# Designing a minibinder against an AraC-family regulator

A helix of the target, a putative AraC-family transcriptional regulator from Burkholderiales, presented a phenylalanine whose aromatic ring lay between two helices of a 92-residue minibinder.

Target sequence: MAVDRAYRSEDLSIASLATRLSAPEYRLRRLINQRLGHRNFNAFVNGFRLAEAMAALADPGKRDLPVLTIALTAGFQSIGPFNRAFKTATGLTPTEFRREKLAES

Starting binder: MSKKKKKKKKKKKRKKRIKRAQLELLRLILSIEGISDFVRRTASALFKIVETEDLDSDEMAIIIIILALMIRAVPEKDRRKLRRGFRRIIKA

Co-folded model of the target and the binder:
């Protein structure tokens, strides 16, 4: 049984990770916040969500994939929060980012 | 060697194999040109932790989850070789 099954369809939260690992939530927080240097778990998770979205927007094979689909696949619940977080992290809207990354023949 | 001592030695060997496989995967992730600054910084920090610290089983499992998140966050063209490295960690 592959461990990757544990991550496929579940809402990613510190509580859900603690439950799946049968591990105390405080240990997860200690590793992420204190050892990895991230301010809090939500910022840590959102960093990966945005990185996943950026990789999808820069992929020529996904040029026709709707921005909403990319946001939802990355784990955001709606387009508004995604657009705001994306603009804050990259300085560009998702559409502008895609245009710039795919500006080739 | 007692039964308890044999179990402890076997568990320590598995931890070493997992550690080695985790470091190999992190090295691969850090070699990818198209990763975001967030992924690069996180992978670098995690490499140092795995390299230098004596992690318990819970901490190692958490790191496996973080590695799975990183694989989703790299360009798709690079994911196949990372998934192969990830499978080595799971099989260890």
């Amino acid at each position: 049984m592959a461990v990757d099954r544990a991550y496929r369809s579940e809402d990613l939260s510190i509580a859900s990770l603690a439950t799946r690992l049968s591990a105390p939530e405080y240990r997860l927080r200690r590793l992420i916040n204190q050892r990895l240097g991230h301010r809090n778990f939500n910022a840590f998770v959102n960093g990966f969500r945005l990185a996943e979205a950026m990789a999808a927007l820069a992929d020529p094979g996904k040029r026709d994939l709707p921005v909403l689909t990319i946001a939802l696949t990355a784990g955001f619940q709606s387009i508004g929060p995604f657009n705001r977080a994306f603009k804050t992290a990259t300085g560009l809207t998702p559409t502008e980012f895609r245009r710039e990354k795919l500006a080739e023949s | 060697m007692s039964k308890k001592k044999k179990k402890k030695k076997k568990k320590k060997k598995r931890k070493k194999r997992i550690k080695r496989a985790q470091l190999e995967l992190l090295r691969l992730i850090l070699s990818i040109e198209g990763i975001s600054d967030f992924v690069r910084r996180t992978a670098s920090a995690l490499f140092k932790i795995v390299e230098t610290e004596d992690l318990d089983s819970d901490e190692m499992a958490i790191i496996i989850i973080i590695l799975a998140l990183m694989i989703r966050a790299v360009p798709e063209k690079d994911r196949r070789k990372l998934r192969r490295g990830f499978r080595r960690i799971i099989k260890a």

That phenylalanine, the target's F48, adjoined a nonpolar surface formed by F44, L17, L21, L28, L31 and L36, with charged R27, R35 and E52 at its edges. The binder covered it with helices 2 and 3. All structures and outcomes here were computed, and none was tested experimentally.

Each mutant was made from, and compared with, the template, meaning the leading design at that point. Substitutions always refer to the binder.

## 1. E53->A and R72->W

This pair was predicted to impair binding. Alanine gave up the salt bridge from loop residue 53 to the target's R35. On helix 3, tryptophan lay against the target's R5, replacing an arginine that had paired with E52 and hydrogen-bonded to the T73 backbone. Either lost charge pair could have mattered, and the starting design remained the template.

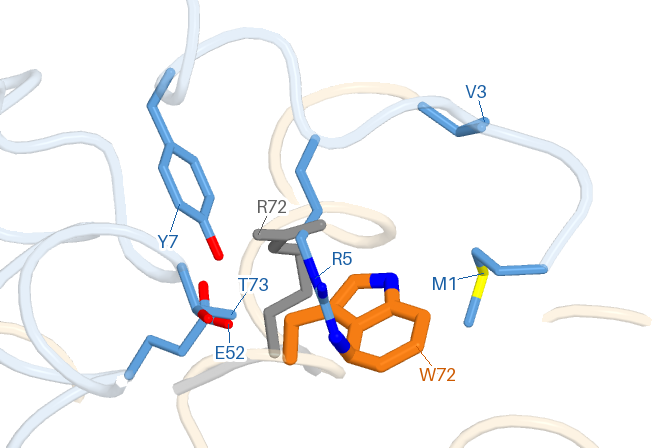
R72->W near the target's R5, Y7, E52 and T73, with the old side chain gray, the new one orange and target residues blue. The close-ups each come from a single predicted structure, whose polar contacts are dashed; some don't hold up in repeat predictions, and the text doesn't count them.

## 2. D58->E and A73->L

Predicted affinity decreased sharply, and the mutant was dropped. In helix 3, D58 had touched the target's A23 and paired with R27, while A73 had rested against A51. No reliable pose emerged for the mutant. Glutamate preserved the charge, so crowding by the larger leucine was a plausible but unproven cause.

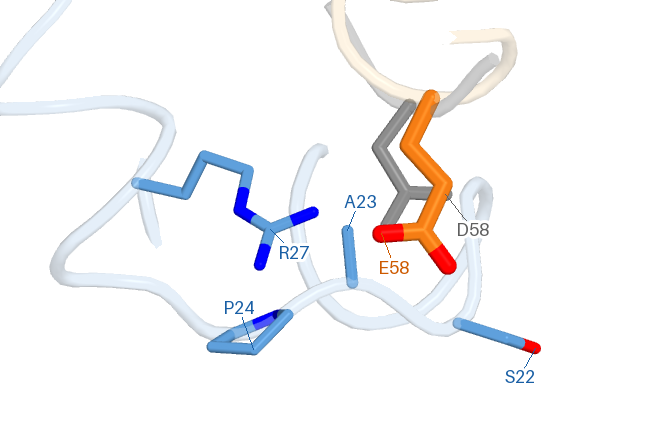
D58->E, laid onto the template's pose, near the target's A23, P24 and R27.

## 3. L46->V and I64->A

The combination was predicted to be neutral and was not kept. Valine on helix 2 still reached the target's L36, as leucine had, and position 64 on helix 3 made no lasting target contact in either form. The binder's T42 lost its hydrogen bond to the target's H38 without evident cost.

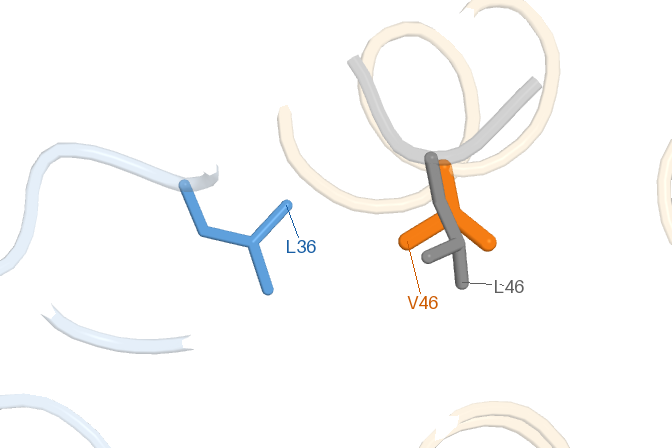
L46->V beside the target's L36.

## 4. F38->V and I65->V

The modelled interaction got weaker, so the template stood. F38 on helix 2 had spread over the target's H38, F44, G47 and F48, whereas valine reached only G47 and F48. V65 on helix 3 retained the contacts with the target's L17 and L21. Losing the ring's broad coverage seemed the likelier cause, although both side chains had shrunk.

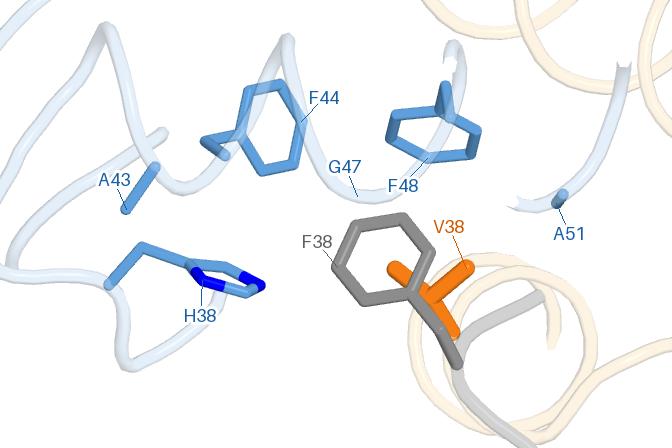
F38->V near the target's H38, F44, G47 and F48.

## 5. F38->H and L69->F

These substitutions were predicted to improve binding, and the mutant became the template. Histidine kept a flat ring against the target's F44, G47 and F48 and added a hydrogen bond to the F44 backbone. On helix 3, L69 had touched the target's L12 and F48; phenylalanine met Y7 and F48 instead. The binder's V39 also settled onto F48. The new hydrogen bond and the aromatic packing may both have helped, but neither substitution was tried alone.

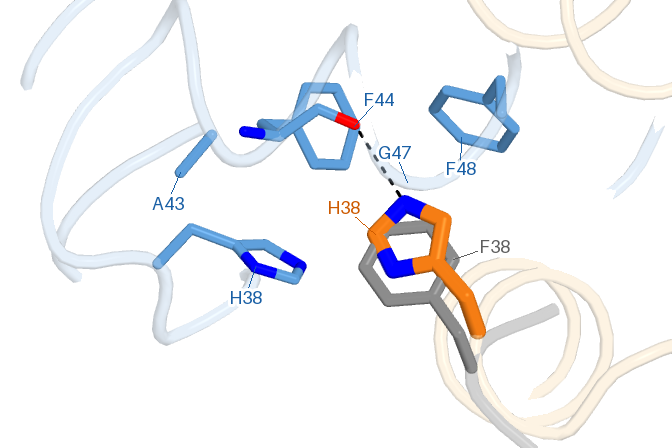
F38->H near the target's F44, G47 and F48.

## 6. I62->F and I65->W

Predicted affinity stayed about level, and neither substitution was retained. Both sat on helix 3. F62 extended isoleucine's contacts with the target's L28 and L31 to L17, L21 and I32, while W65 exchanged L21 for A6, L12, L17 and F41. This greasy surface apparently accommodated large rings without rewarding them.

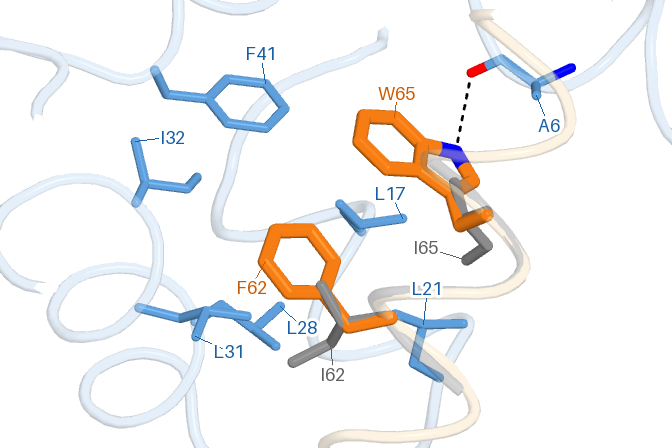
I65->W and I62->F among the target's L17, L21, L28, L31, I32 and F41.

## 7. L46->M and A61->L

This mutant was predicted to be deleterious and was set aside. The flexible methionine only grazed the target's L36, against which leucine had packed. L61 on helix 3 made firmer contact with the target's L21 than alanine had. The loosened fit at L36 may have outweighed that gain.

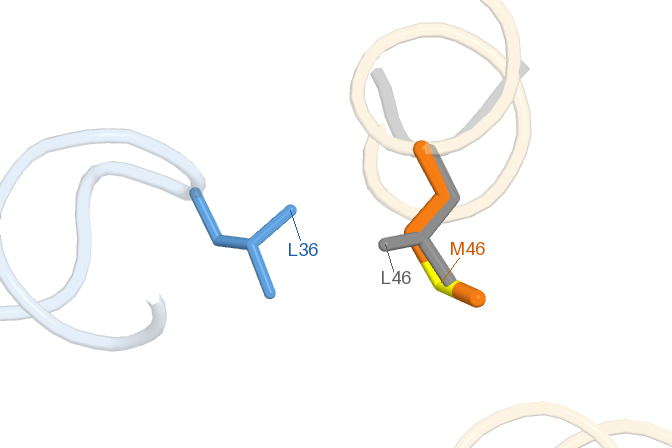
L46->M beside the target's L36.

## 8. T42->Q and E76->D

Predicted affinity decreased, leaving the template unchanged. Glutamine on helix 2 kept threonine's contacts with the target's F44 and F48 and hydrogen-bonded to the target's H38, but the binder's own H38 no longer packed against F44. On helix 4, aspartate behaved like glutamate, pairing with the target's K62 near the like-charged D59. The longer glutamine may have disturbed the neighboring histidine.

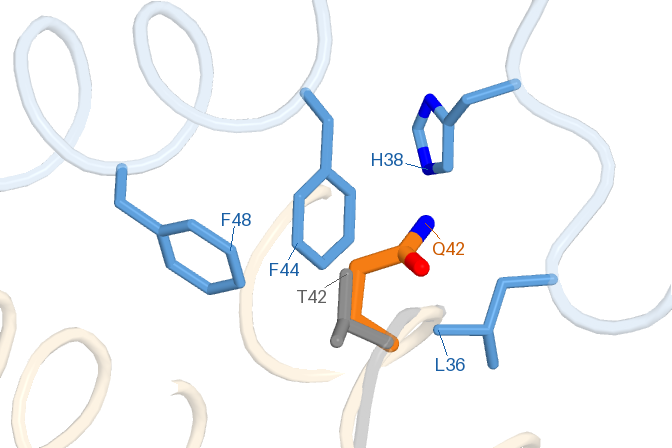
T42->Q near the target's H38, F44 and F48.

## 9. A73->P and R79->Y

The two substitutions were predicted to impair binding and were discarded. A73 had touched the target's F48 and A51; proline lay against Y7, A51 and E52, and the binder's R72 lost its salt bridge to E52. Y79 on helix 4 removed a positive charge near the target's K62 and hydrogen-bonded to D4. Those seemingly favorable changes at 79 suggested that proline, which cannot donate a backbone hydrogen bond, had unsettled the end of helix 3.

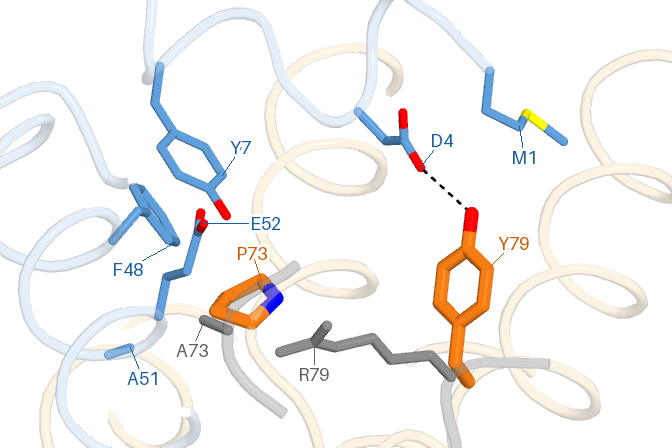
A73->P and R79->Y near the target's D4, Y7, F48, A51 and E52.

## 10. E53->Q and I66->Y

The modelled interaction got much weaker, and the template was kept. E53 had formed a salt bridge with the target's R35, and I66 on helix 3 had packed against F44. The mutant could not be placed with confidence. Neutralizing the glutamate, forcing a bulky tyrosine into the nonpolar center, or both could have been responsible.

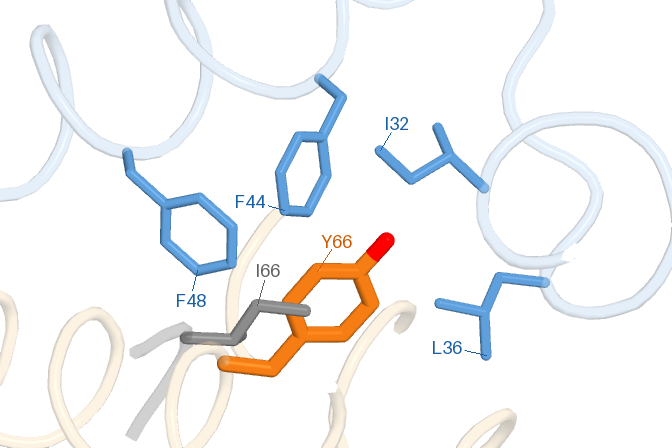
I66->Y near the target's I32, L36, F44 and F48.

## 11. D58->E and I62->L

Predicted affinity was essentially unchanged, and the mutant was not adopted. E58 added the target's P24 to the existing A23 contact. L62 reached the target's L17, L21 and I32 as well as L28 and L31, again widening contact without a predicted gain. Because glutamate was tolerated here, A73->L became the stronger suspect in mutant 2, although the templates differed.

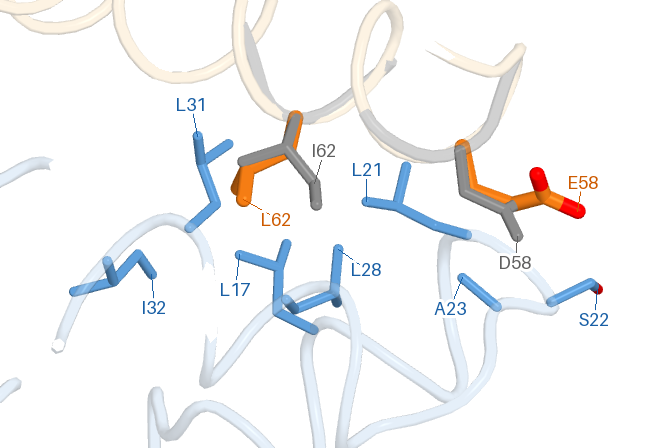
I62->L and D58->E near the target's L17, L21, A23, L28, L31 and I32.

## 12. S36->F and D56->Q

This pair of loop substitutions was predicted to be neutral and went no further. Serine had touched the target's A51, and phenylalanine also covered M54, A55 and F97. Glutamine gave up aspartate's salt bridge and merely brushed the target's R27. A gain and a loss may have cancelled, or both may have been minor.

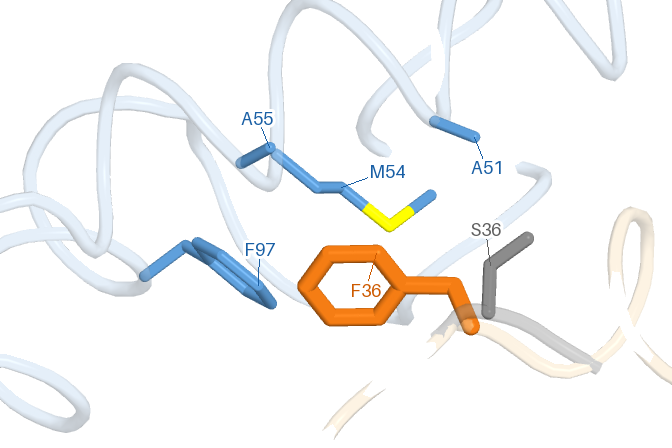
S36->F against the target's A51, M54, A55 and F97.

## 13. L46->F and I62->M

The modelled interaction weakened, and both substitutions were dropped. F46 still touched the target's L36, and M62 added I32 to L28 and L31, while the binder's A73 lost contact with F48. These contacts did not clearly explain the result. Alongside mutants 3 and 7, it hinted that position 46 preferred a compact, branched aliphatic side chain.

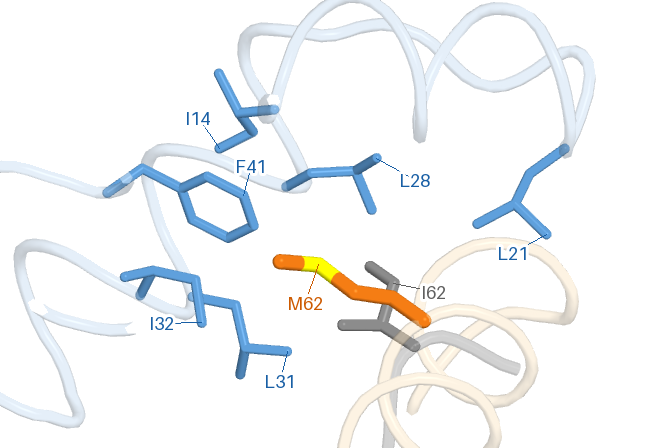
I62->M near the target's L28, L31 and I32.

## 14. T42->V and F69->K

These substitutions were predicted to be strongly deleterious and were rejected. T42 had packed against the target's F44 and F48, and F69 against Y7 and F48; the mutant had no dependable pose. Valine resembles threonine in size, so placing a charged lysine among aromatic rings was the more probable cause, though the missing hydroxyl could have contributed.

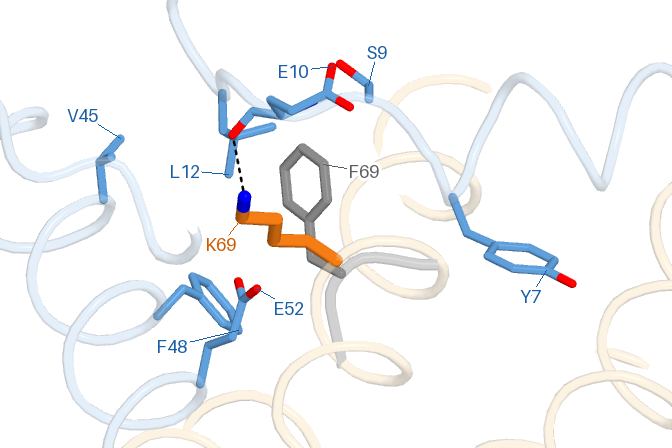
F69->K near the target's Y7, L12, V45 and F48.

## 15. D58->I and A61->K

Predicted affinity increased, and this mutant became the template. D58 had touched the target's A23, whereas isoleucine packed against R27, whose long aliphatic stem can support a nonpolar neighbor. K61, like alanine, only skimmed the target's L21. Elsewhere, the binder's F69 gained contact with V3 and F44, and its T42 exchanged F44 packing for a hydrogen bond to the target's H38. The contacts pointed toward I58, but its effect was not separated from that of K61.

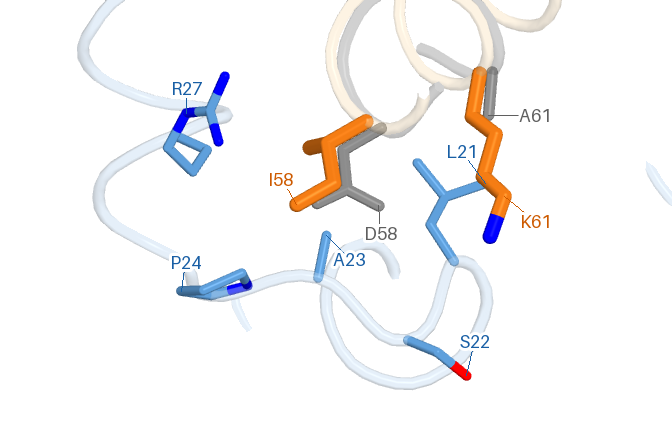
D58->I and A61->K near the target's L21, A23 and R27.

## 16. K19->A and R88->K

The modelled interaction was about as strong as before, and the template stayed. Position 19 on helix 1 and position 88 on helix 4 had no persistent target contact before or after. The binder's F69 lost its contacts with V3 and F44, suggesting that these were not essential.

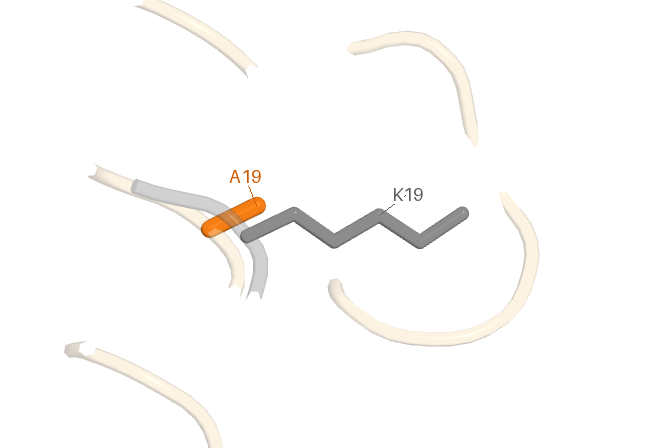
K19->A, with no target residue close enough to be drawn.

## 17. R72->S and V74->R

This mutant was predicted to impair binding and was not carried forward. R72 had packed against the target's Y7 and paired with E52, despite lying near the like-charged R8. Serine hydrogen-bonded to the target's D4 and Y7 but lost the salt bridge. In the following loop, R74 gave up valine's faint contact with the target's A55. As in mutant 1, removing R72 coincided with a predicted loss, suggesting that the E52 pairing mattered.

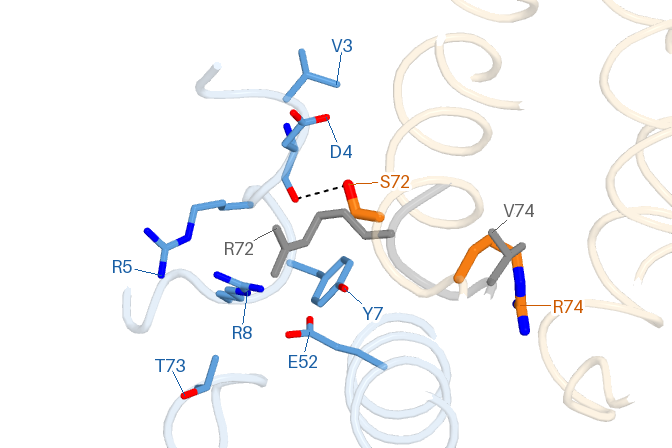
R72->S and V74->R near the target's D4, Y7, R8 and E52.

## 18. S36->T and F86->Y

Both substitutions together were predicted to be neutral, and neither was kept. Threonine touched the target's A51 just as serine had. On helix 4, tyrosine reached the target's V3, which phenylalanine had not, while the binder's I65 and F69 lost that contact. Packing on V3 seemed merely to have changed hands.

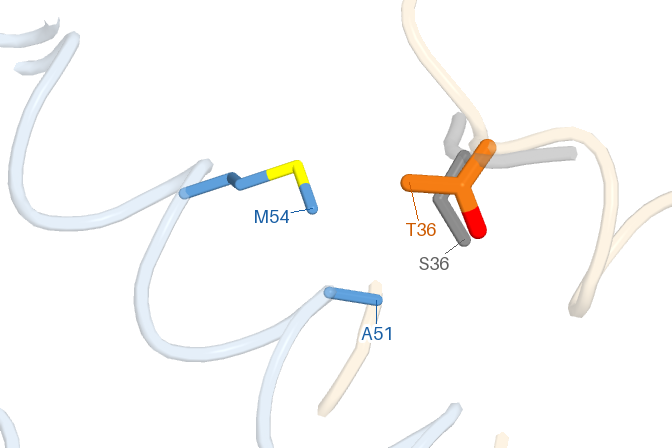
S36->T near the target's A51 and M54.

## 19. L28->E and E59->L

Predicted affinity hardly moved, so the template was retained. The binder's position 28, on helix 1, stayed clear of the target. L59 on helix 3 traded a salt bridge with the target's R27 for packing against L31, apparently an even exchange.

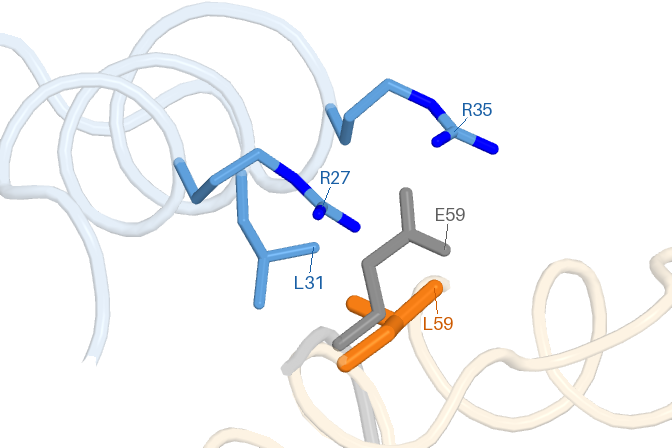
E59->L near the target's R27, L31 and R35.

## The final design and what the target favored

The best design was mutant 15, carrying F38->H, L69->F, D58->I and A61->K. It was predicted to bind far better than the starting design, with a confidently modelled interface.

Final binder: MSKKKKKKKKKKKRKKRIKRAQLELLRLILSIEGISDHVRRTASALFKIVETEDLDSIEMKIIIIILAFMIRAVPEKDRRKLRRGFRRIIKA

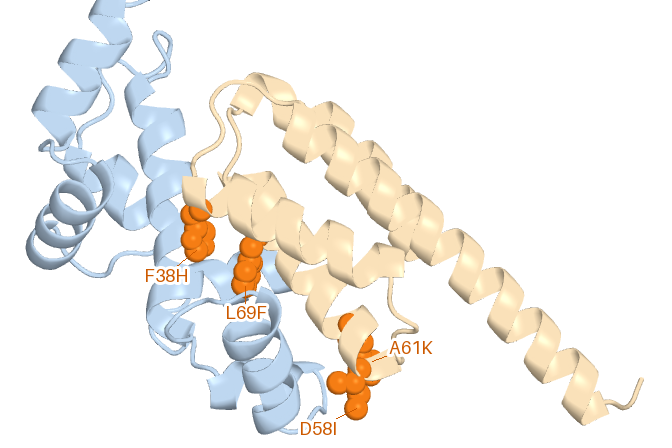
The final complex, with the target pale blue, the binder pale orange and side chains that differ from the start as orange spheres.

Since substitutions came in pairs, preferences at single positions remained inferences. The predictions favored close packing around the target's F44 and F48: a ring at binder position 38, preferably histidine with its backbone hydrogen bond, threonine at 42, isoleucine at 66, phenylalanine at 69 and a small alanine at 73. They favored leucine or valine at 46 against the target's L36, and nonpolar residues at 62 and 65 on its leucine-rich surface, where extra bulk brought no gain.

At the edges, the predictions favored keeping the binder's R72 opposite E52 and, less certainly, its E53 opposite R35. Salt bridges to the target's R27 looked individually replaceable, and isoleucine at 58, together with lysine at 61, was preferred there. The changes to avoid were those that accompanied predicted losses, above all a charge at 69, tyrosine at 66, leucine or proline at 73, and removal of R72.